# Mutating a minibinder against a glucose-family PTS IIA domain

Target, the PTS system glucose subfamily IIA component domain protein from Lactobacillales: MFGFFKKKEAKKEETKTPVTSVSIEGTLFSPANGKVIAIGEVSDPVFGEKMMGDGYAVVPTDGKIYAPVNGKVTSVFPTKHAIGLLMDNGTEVLLHMGLDTVELKGAPFEIAVTEGQVVTPETLVATVDLDALATAGKDNAMVVVITNMDKIASFAVTELGETTASKAIGTFTTKG

Starting binder, 64 residues: QKRLYYYIRIYLKMIRKGAPYLHFGFKKNPDDDDDDDDYYFKAYDANGNPLTYEEFEELVKKYQ

Predicted starting complex, target first:
């Protein structure tokens, strides 16, 4: 088996091993069909200035929203606008659906998962009435952020622009 | 602004504990000619109604 491999010289990600601890790789996925934008392009400065953590957003073309991780649901916000997730490697992720959408009191959102549920990138977690968001004047960006960045050694978005739900978008390594 | 980061850290603790009462939102003062230091923190109850400042401070004390 070994003896074939693809050479990659475009950008060498410097490995943080070998040390006494182990760094683990992880992947984040698109929650929607749409367009991946850099986190800094999110108009809300709390997200755009990375105050909640590093990540990305997807401007959706339809309202089917999928888990951005392999992991489990740790919280479903009562106002239905956000979902907390925990990956097996201990990485904490927040999926925040639209900006300033807490004040819509859940009206545009139908949640398809429960707390404790195991999810994959193919798991539908919500449907969002995008027309209702637009009518309310809300930015519909689907924000994905790692909320425990102190555990993260590196993070990169590998796919900007057009995407489909469940596609790999971001990669990270944990600190050992 | 250190106070905003402090409230964000508390919000992250609440998410970890499944405590949904502190929902984050902020607005810049529209007439502010400073940089981004004048963001104010908005907190909401489980029904999406704004918390009073007293209710918000009680949640801060509980999770700090």
């Amino acid at each position: 088996m070994f003896g074939f491999f693809k050479k990659k010289e475009a950008k060498k990600e410097e490995t943080k091993t070998p040390v006494t601890s182990v760094s683990i790789e992880g992947t984040l996925f698109s929650p929607a069909n749409g367009k991946v934008i850099a986190i800094g392009e999110v108009s809300d400065p709390v997200f755009g200035e990375k105050m909640m953590g590093d990540g990305y957003a997807v401007v959706p073309t339809d309202g089917k929203i999928y888990a951005p991780v392999n992991g489990k649901v740790t919280s479903v916000f009562p106002t239905k606008h956000a979902i907390g997730l925990l990956m097996d490697n201990g990485t904490e992720v927040l999926l925040h659906m639209g900006l300033d959408t807490v004040e819509l009191k859940g009206a545009p959102f139908e949640i398809a998962v429960t707390e404790g549920q195991v999810v994959t990138p193919e798991t539908l977690v919500a449907t969002v009435d995008l027309d209702a968001l637009a009518t309310a004047g809300k930015d519909n960006a689907m924000v994905v952020v790692i909320t425990n960045m102190d555990k993260i050694a590196s993070f990169a978005v590998t796919e900007l622009g057009e995407t489909t739900a469940s596609k790999a978008i971001g990669t990270f390594t944990t600190k050992g | 602004q250190k106070r905003l980061y402090y409230y964000i850290r508390i919000y992250l603790k609440m998410i970890r504990k499944g405590a949904p009462y502190l929902h984050f939102g902020f607005k810049k003062n529209p007439d502010d000619d400073d940089d981004d230091d004048d963001y104010y923190f908005k907190a909401y109850d489980a029904n999406g109604n704004p918390l009073t400042y007293e209710e918000f401070e009680e949640l801060v004390k509980k999770y700090q």

The site is largely hydrophobic, with charged edges. The binder's helix lies against target M51, M52, F77, L94 and E92, while its strands and loops reach target P45, V46, P78, V102 and K105. All structures and outcomes here are computed, and none has been checked by experiment.

Mutations always refer to the binder, and their contact partners to the target. Each trial is built on the running best and compared with it.

## Q1->M, Y5->L

Neither N-terminal Q1 nor helical Y5 has a steady contact. Predicted affinity is essentially unchanged, and the starting design stays. M1 reaches M51, but the Y39 contact with P45 and the G48 hydrogen bond to K105 disappear, possibly offsetting the gain.

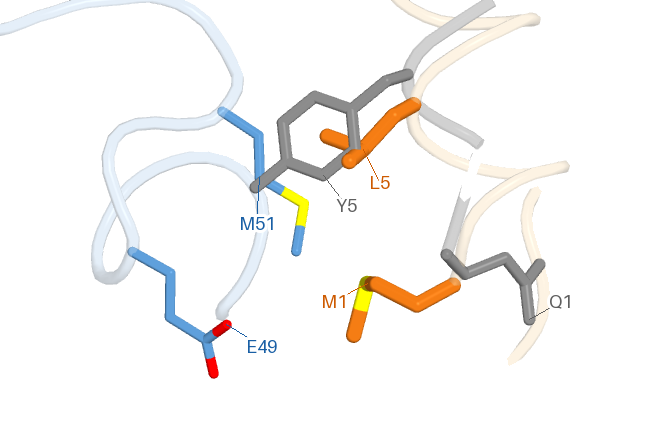
Q1->M and Y5->L near target E49 and M51, with old side chains gray, new ones orange and target residues blue. Each close-up shows one of several predicted models, with close polar atoms joined by dashes; the text counts only contacts that most of the models share.

## F26->P, Y44->K

F26, on the first strand, covers D44, P45 and V46, while Y44, on the second, rests on V102. The pair is predicted to destabilize the complex severely, leaving no reliable placement for the binder. Both hydrophobic patches lose an aromatic partner, and proline may also disrupt the strand.

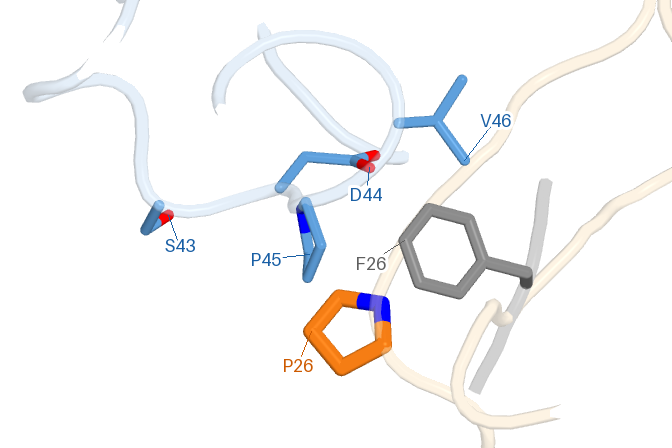
F26->P, superimposed on the earlier pose, with target D44, P45 and V46.

## R16->Q, F26->N, Y44->L, A46->S

Helical R16 forms a salt bridge with E92, loop residue A46 touches P78, and F26 and Y44 cover their hydrophobic patches. Predicted affinity decreases sharply, and the binding mode becomes uncertain. Losing a charge pair and both rings together is a plausible cause.

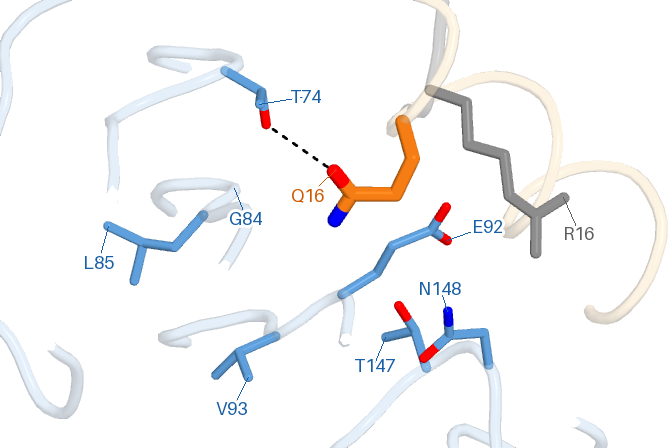
R16->Q near target T74, E92 and T147.

## I8->K, R16->K

On the helix, I8 lies against M51 and R16 pairs with E92. These lysines are predicted to destabilize the complex, and no dependable pose emerges. K8 probably suits methionine poorly, while K16 keeps the charge but lacks arginine's reach.

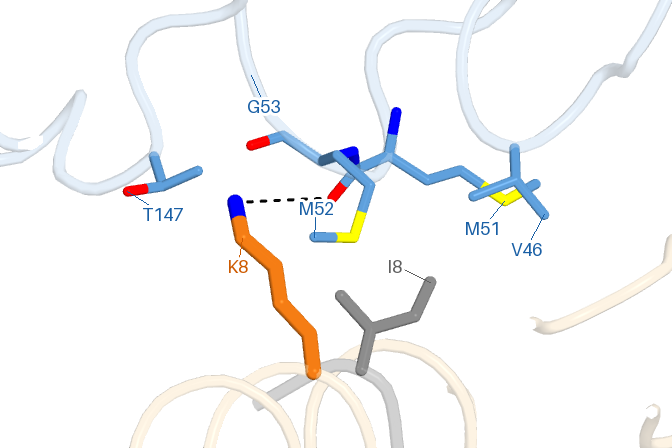
I8->K near target V46, M51 and M52.

## I15->R, R16->M, H23->F, A46->N

Helical I15 contacts F77 and L94, and strand residue H23 meets V102. R16 pairs with E92, and A46 touches P78. Predicted affinity decreases, with the docking unresolved. One suspect is R15, which brings charge to a hydrophobic patch.

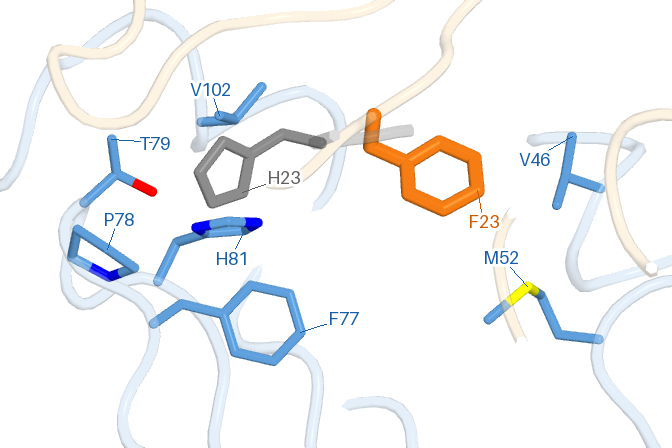
H23->F near target F77, H81 and V102.

## Y5->L, A19->K, Y21->P, G25->T

Y5 in the helix, A19 and Y21 in the following loop, and G25 in the first strand all lack steady contacts. The combination is predicted to stabilize the complex greatly and becomes the running best.

L5 now meets M51, T25 meets D100 and K19 grazes E115, while I8 gains M52. P21 has no steady partner but may stiffen the loop. No single mutation can take the credit, and Y5->L made no evident difference alongside Q1->M.

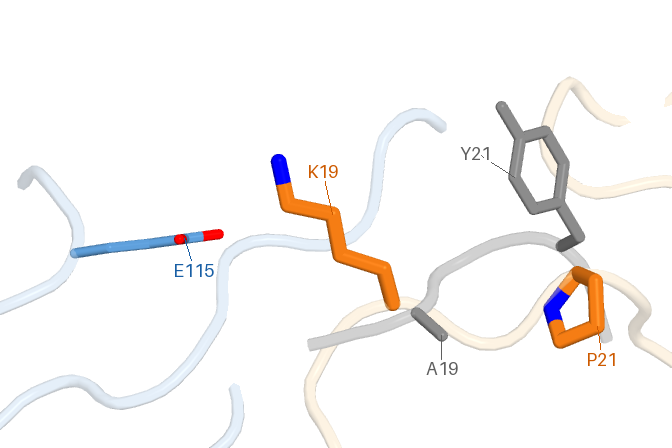
A19->K and Y21->P near target E115.

## Q1->N, L4->I, P20->L, H23->V

Q1 brushes M51, and helical L4 sits against it. Loop residue P20 now contacts F77, as does H23, which also meets V102. A large decrease in predicted affinity follows.

N1 loses M51 and I4 only skims it, although L20 adds P78 and V23 adds H81. Poorer coverage of M51 may matter, as may a nonpolar valine beside the polar histidine.

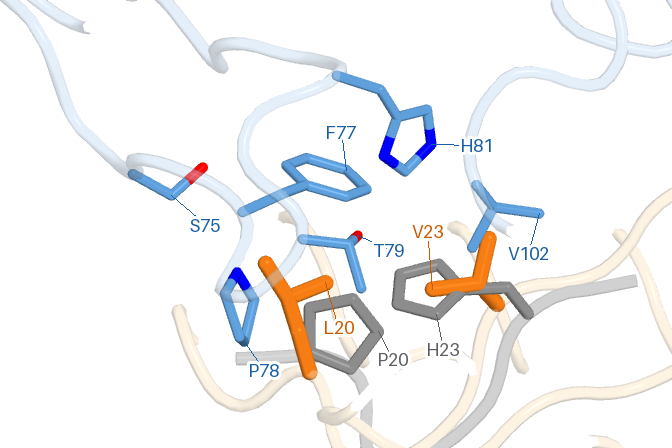
H23->V and P20->L near target F77, P78, H81 and V102.

## Y11->F, K19->N

Helical Y11 lies on M52, and K19 is just within reach of E115. Together the mutations are predicted to destabilize the complex. F11 contacts both M52 and F77, while N19 lightly touches S75, V76 and E115. Removing positive charge near E115 could be the cost, though the lost tyrosine hydroxyl may also count.

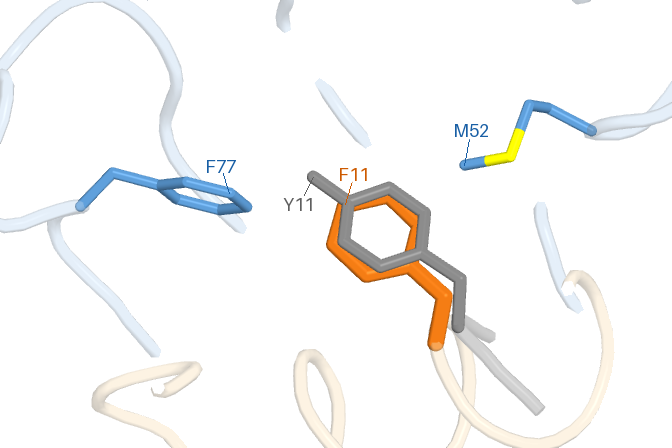
Y11->F beside target M52 and F77.

## P20->K, H23->S

P20 rests on F77, and H23 on F77 and V102. Predicted affinity increases, so both mutations join the running best.

K20 lies along P78 and forms a salt bridge with E115. S23 keeps the histidine's partners and hydrogen-bonds to H81. Nearby, K19 gains a backbone-to-backbone hydrogen bond with V76, and P21 settles against S75. These well-matched polar contacts seem to outweigh losses at binder I8 and Y44.

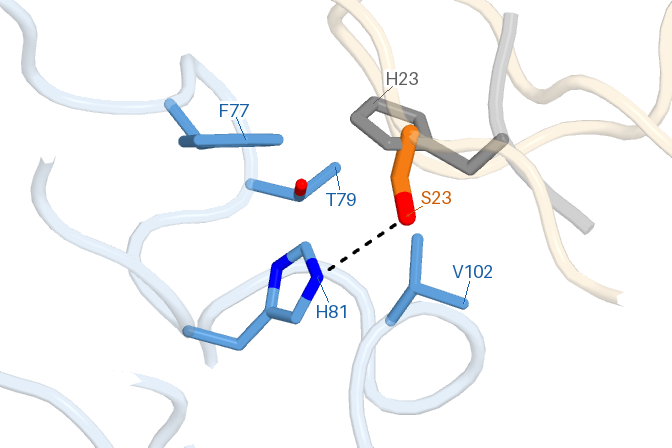
H23->S near target F77, H81 and V102.

## I8->F, I15->Q

These helical isoleucines contact M51 and F77, respectively. Replacing them is predicted to destabilize the complex strongly, and the binder finds no convincing position. Phenylalanine may crowd M51, and glutamine is probably too polar for F77.

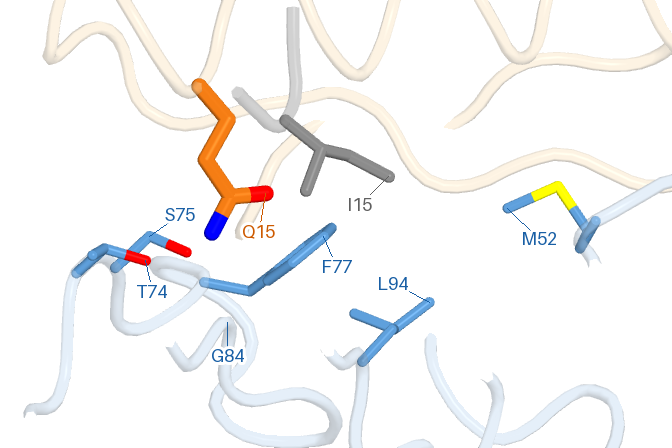
I15->Q, superimposed on the earlier pose, with target S75, F77 and L94.

## R16->Y, P21->F, L22->Y, Y44->L

R16 pairs with E92 and Y44 covers V102. In the loop, P21 sits on S75 and F77, while L22 skims F77 and P78. Predicted affinity decreases steeply, without a trustworthy pose. The new rings may reshape the loop, and both the E92 salt bridge and the ring over V102 are removed.

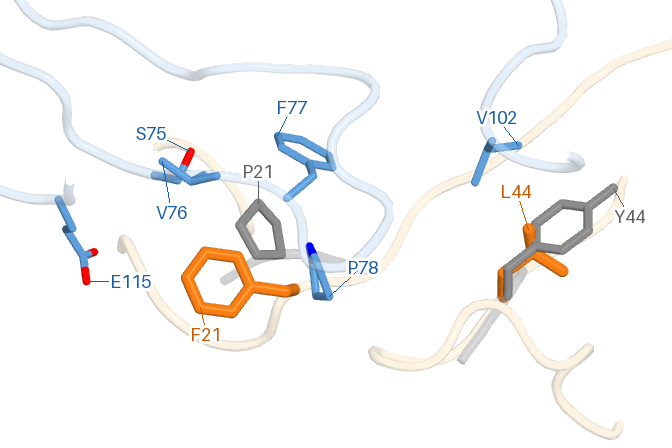
P21->F and Y44->L near target S75, F77 and V102.

## L4->I, L12->Y, K19->R, K20->H

On the helix, L4 touches M51, and L12 touches M52 and T147. K19 bonds to the V76 backbone, and K20 pairs with E115. The set is predicted to destabilize the complex greatly, leaving its geometry uncertain. Tyrosine may be too broad at position 12, and mostly neutral histidine is a poor substitute in a salt bridge.

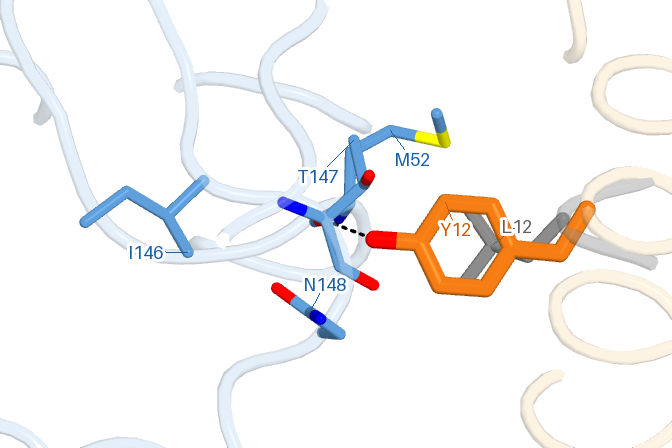
L12->Y near target M52 and T147.

## L12->K, R16->H, Y44->F, N47->H

L12 contacts M52 and T147, R16 pairs with E92, Y44 covers V102, and loop residue N47 brushes T79 and K105. Predicted affinity holds about level, and the running best is retained.

K12 keeps leucine's partners and hydrogen-bonds to the M51 backbone. H16 trades the salt bridge for hydrogen bonds to T74 and T147, while F44 and H47 preserve the earlier contacts. The new bonds may compensate for the lost K19–V76 bond and K20–E115 salt bridge.

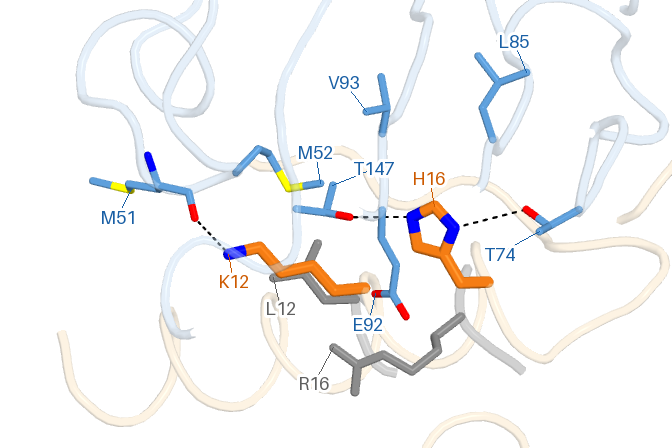
R16->H and L12->K near target M51, T74, E92 and T147.

## L4->I, K19->A, K20->L, S23->V

L4 contacts M51, while K19, K20 and S23 make polar bonds with V76, E115 and H81, respectively. Here predicted affinity decreases by a wide margin.

I4 keeps M51, but A19 disengages, L20 only grazes P78, and V23 touches H81 without a hydrogen bond. Stripping away the polar contacts is the likeliest explanation.

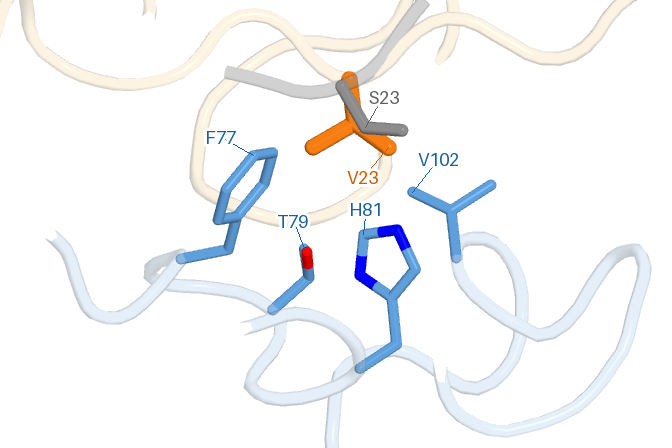
S23->V near target F77, H81 and V102.

## K19->R, P21->G, Y39->M, A46->E

K19 engages V76 and E115, P21 lies on S75 and F77, strand residue Y39 touches P45, and A46 touches P78. These mutations are predicted to destabilize the complex substantially.

M39 and E46 keep their partners, but R19 loses its contacts and G21 merely brushes P78. Flexible glycine may loosen the loop, and positive charge at position 19 is apparently not enough to hold it.

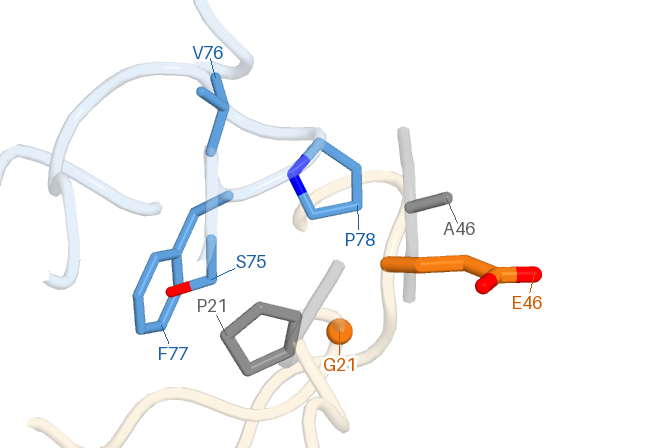
P21->G and A46->E near target S75, F77 and P78.

## G18->Y, P21->W

Loop residue G18 lightly touches T74 and S75, and P21 rests on S75 and F77. Predicted affinity decreases drastically, with no credible docking. The rings may not fit this close to the target, and the turn may depend on glycine and proline for its shape.

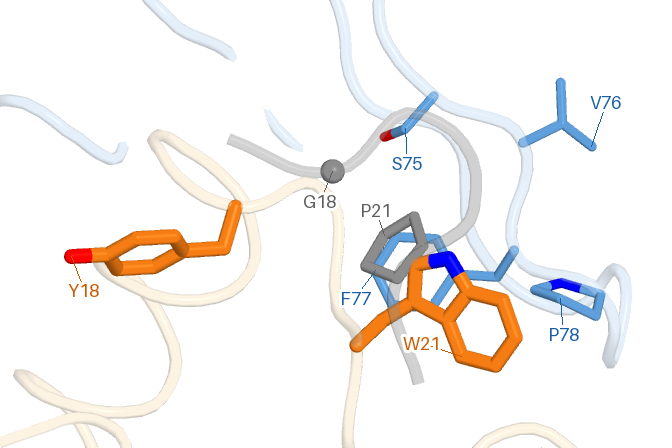
P21->W and G18->Y near target S75, V76 and F77.

## What the target wants

The best design carries Y5->L, A19->K, P20->K, Y21->P, H23->S and G25->T. Its interface is modelled with confidence, and its predicted affinity is far above the starting design's.

Final sequence: QKRLLYYIRIYLKMIRKGKKPLSFTFKKNPDDDDDDDDYYFKAYDANGNPLTYEEFEELVKKYQ

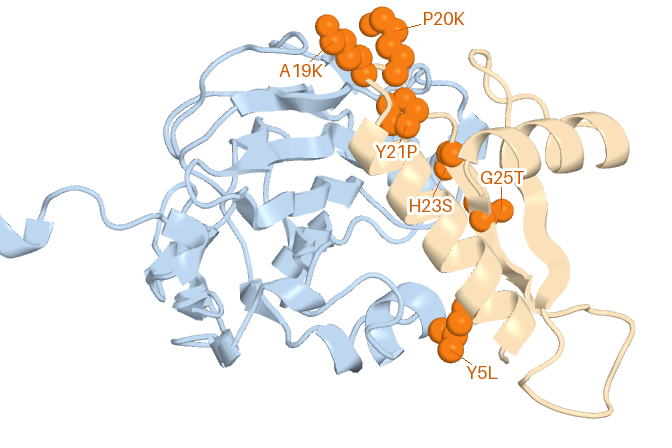
The final complex, with the target pale blue, the binder pale orange and mutated side chains as orange spheres.

Every trial combines mutations, so individual preferences are inferences. The predictions favor a largely hydrophobic helix face, with binder L4, I8, Y11, L12 and I15 over target M51, M52 and F77. On the strands, they favor aromatic rings at position 26, against V46, and position 44, against V102.

Polar contacts complete the interface. The favored loop has K19 bonding to the V76 backbone, K20 pairing with E115, and P21 against S75 and F77, followed by a small S23 bonding to H81. Binder R16 and K27 pair with target E92 and D100, and binder N49 bonds to K105. The E92 salt bridge appears replaceable, since a variant with H16, K12 and F44 fares about as well.

The predictions argue against polar residues at positions 8 and 15, losing the rings at 26 and 44, and replacing P21 or the loop lysines. Leucine at 20 and valine at 23 also look unfavorable, as does isoleucine at 4, which appears only in variants with much lower predicted affinity.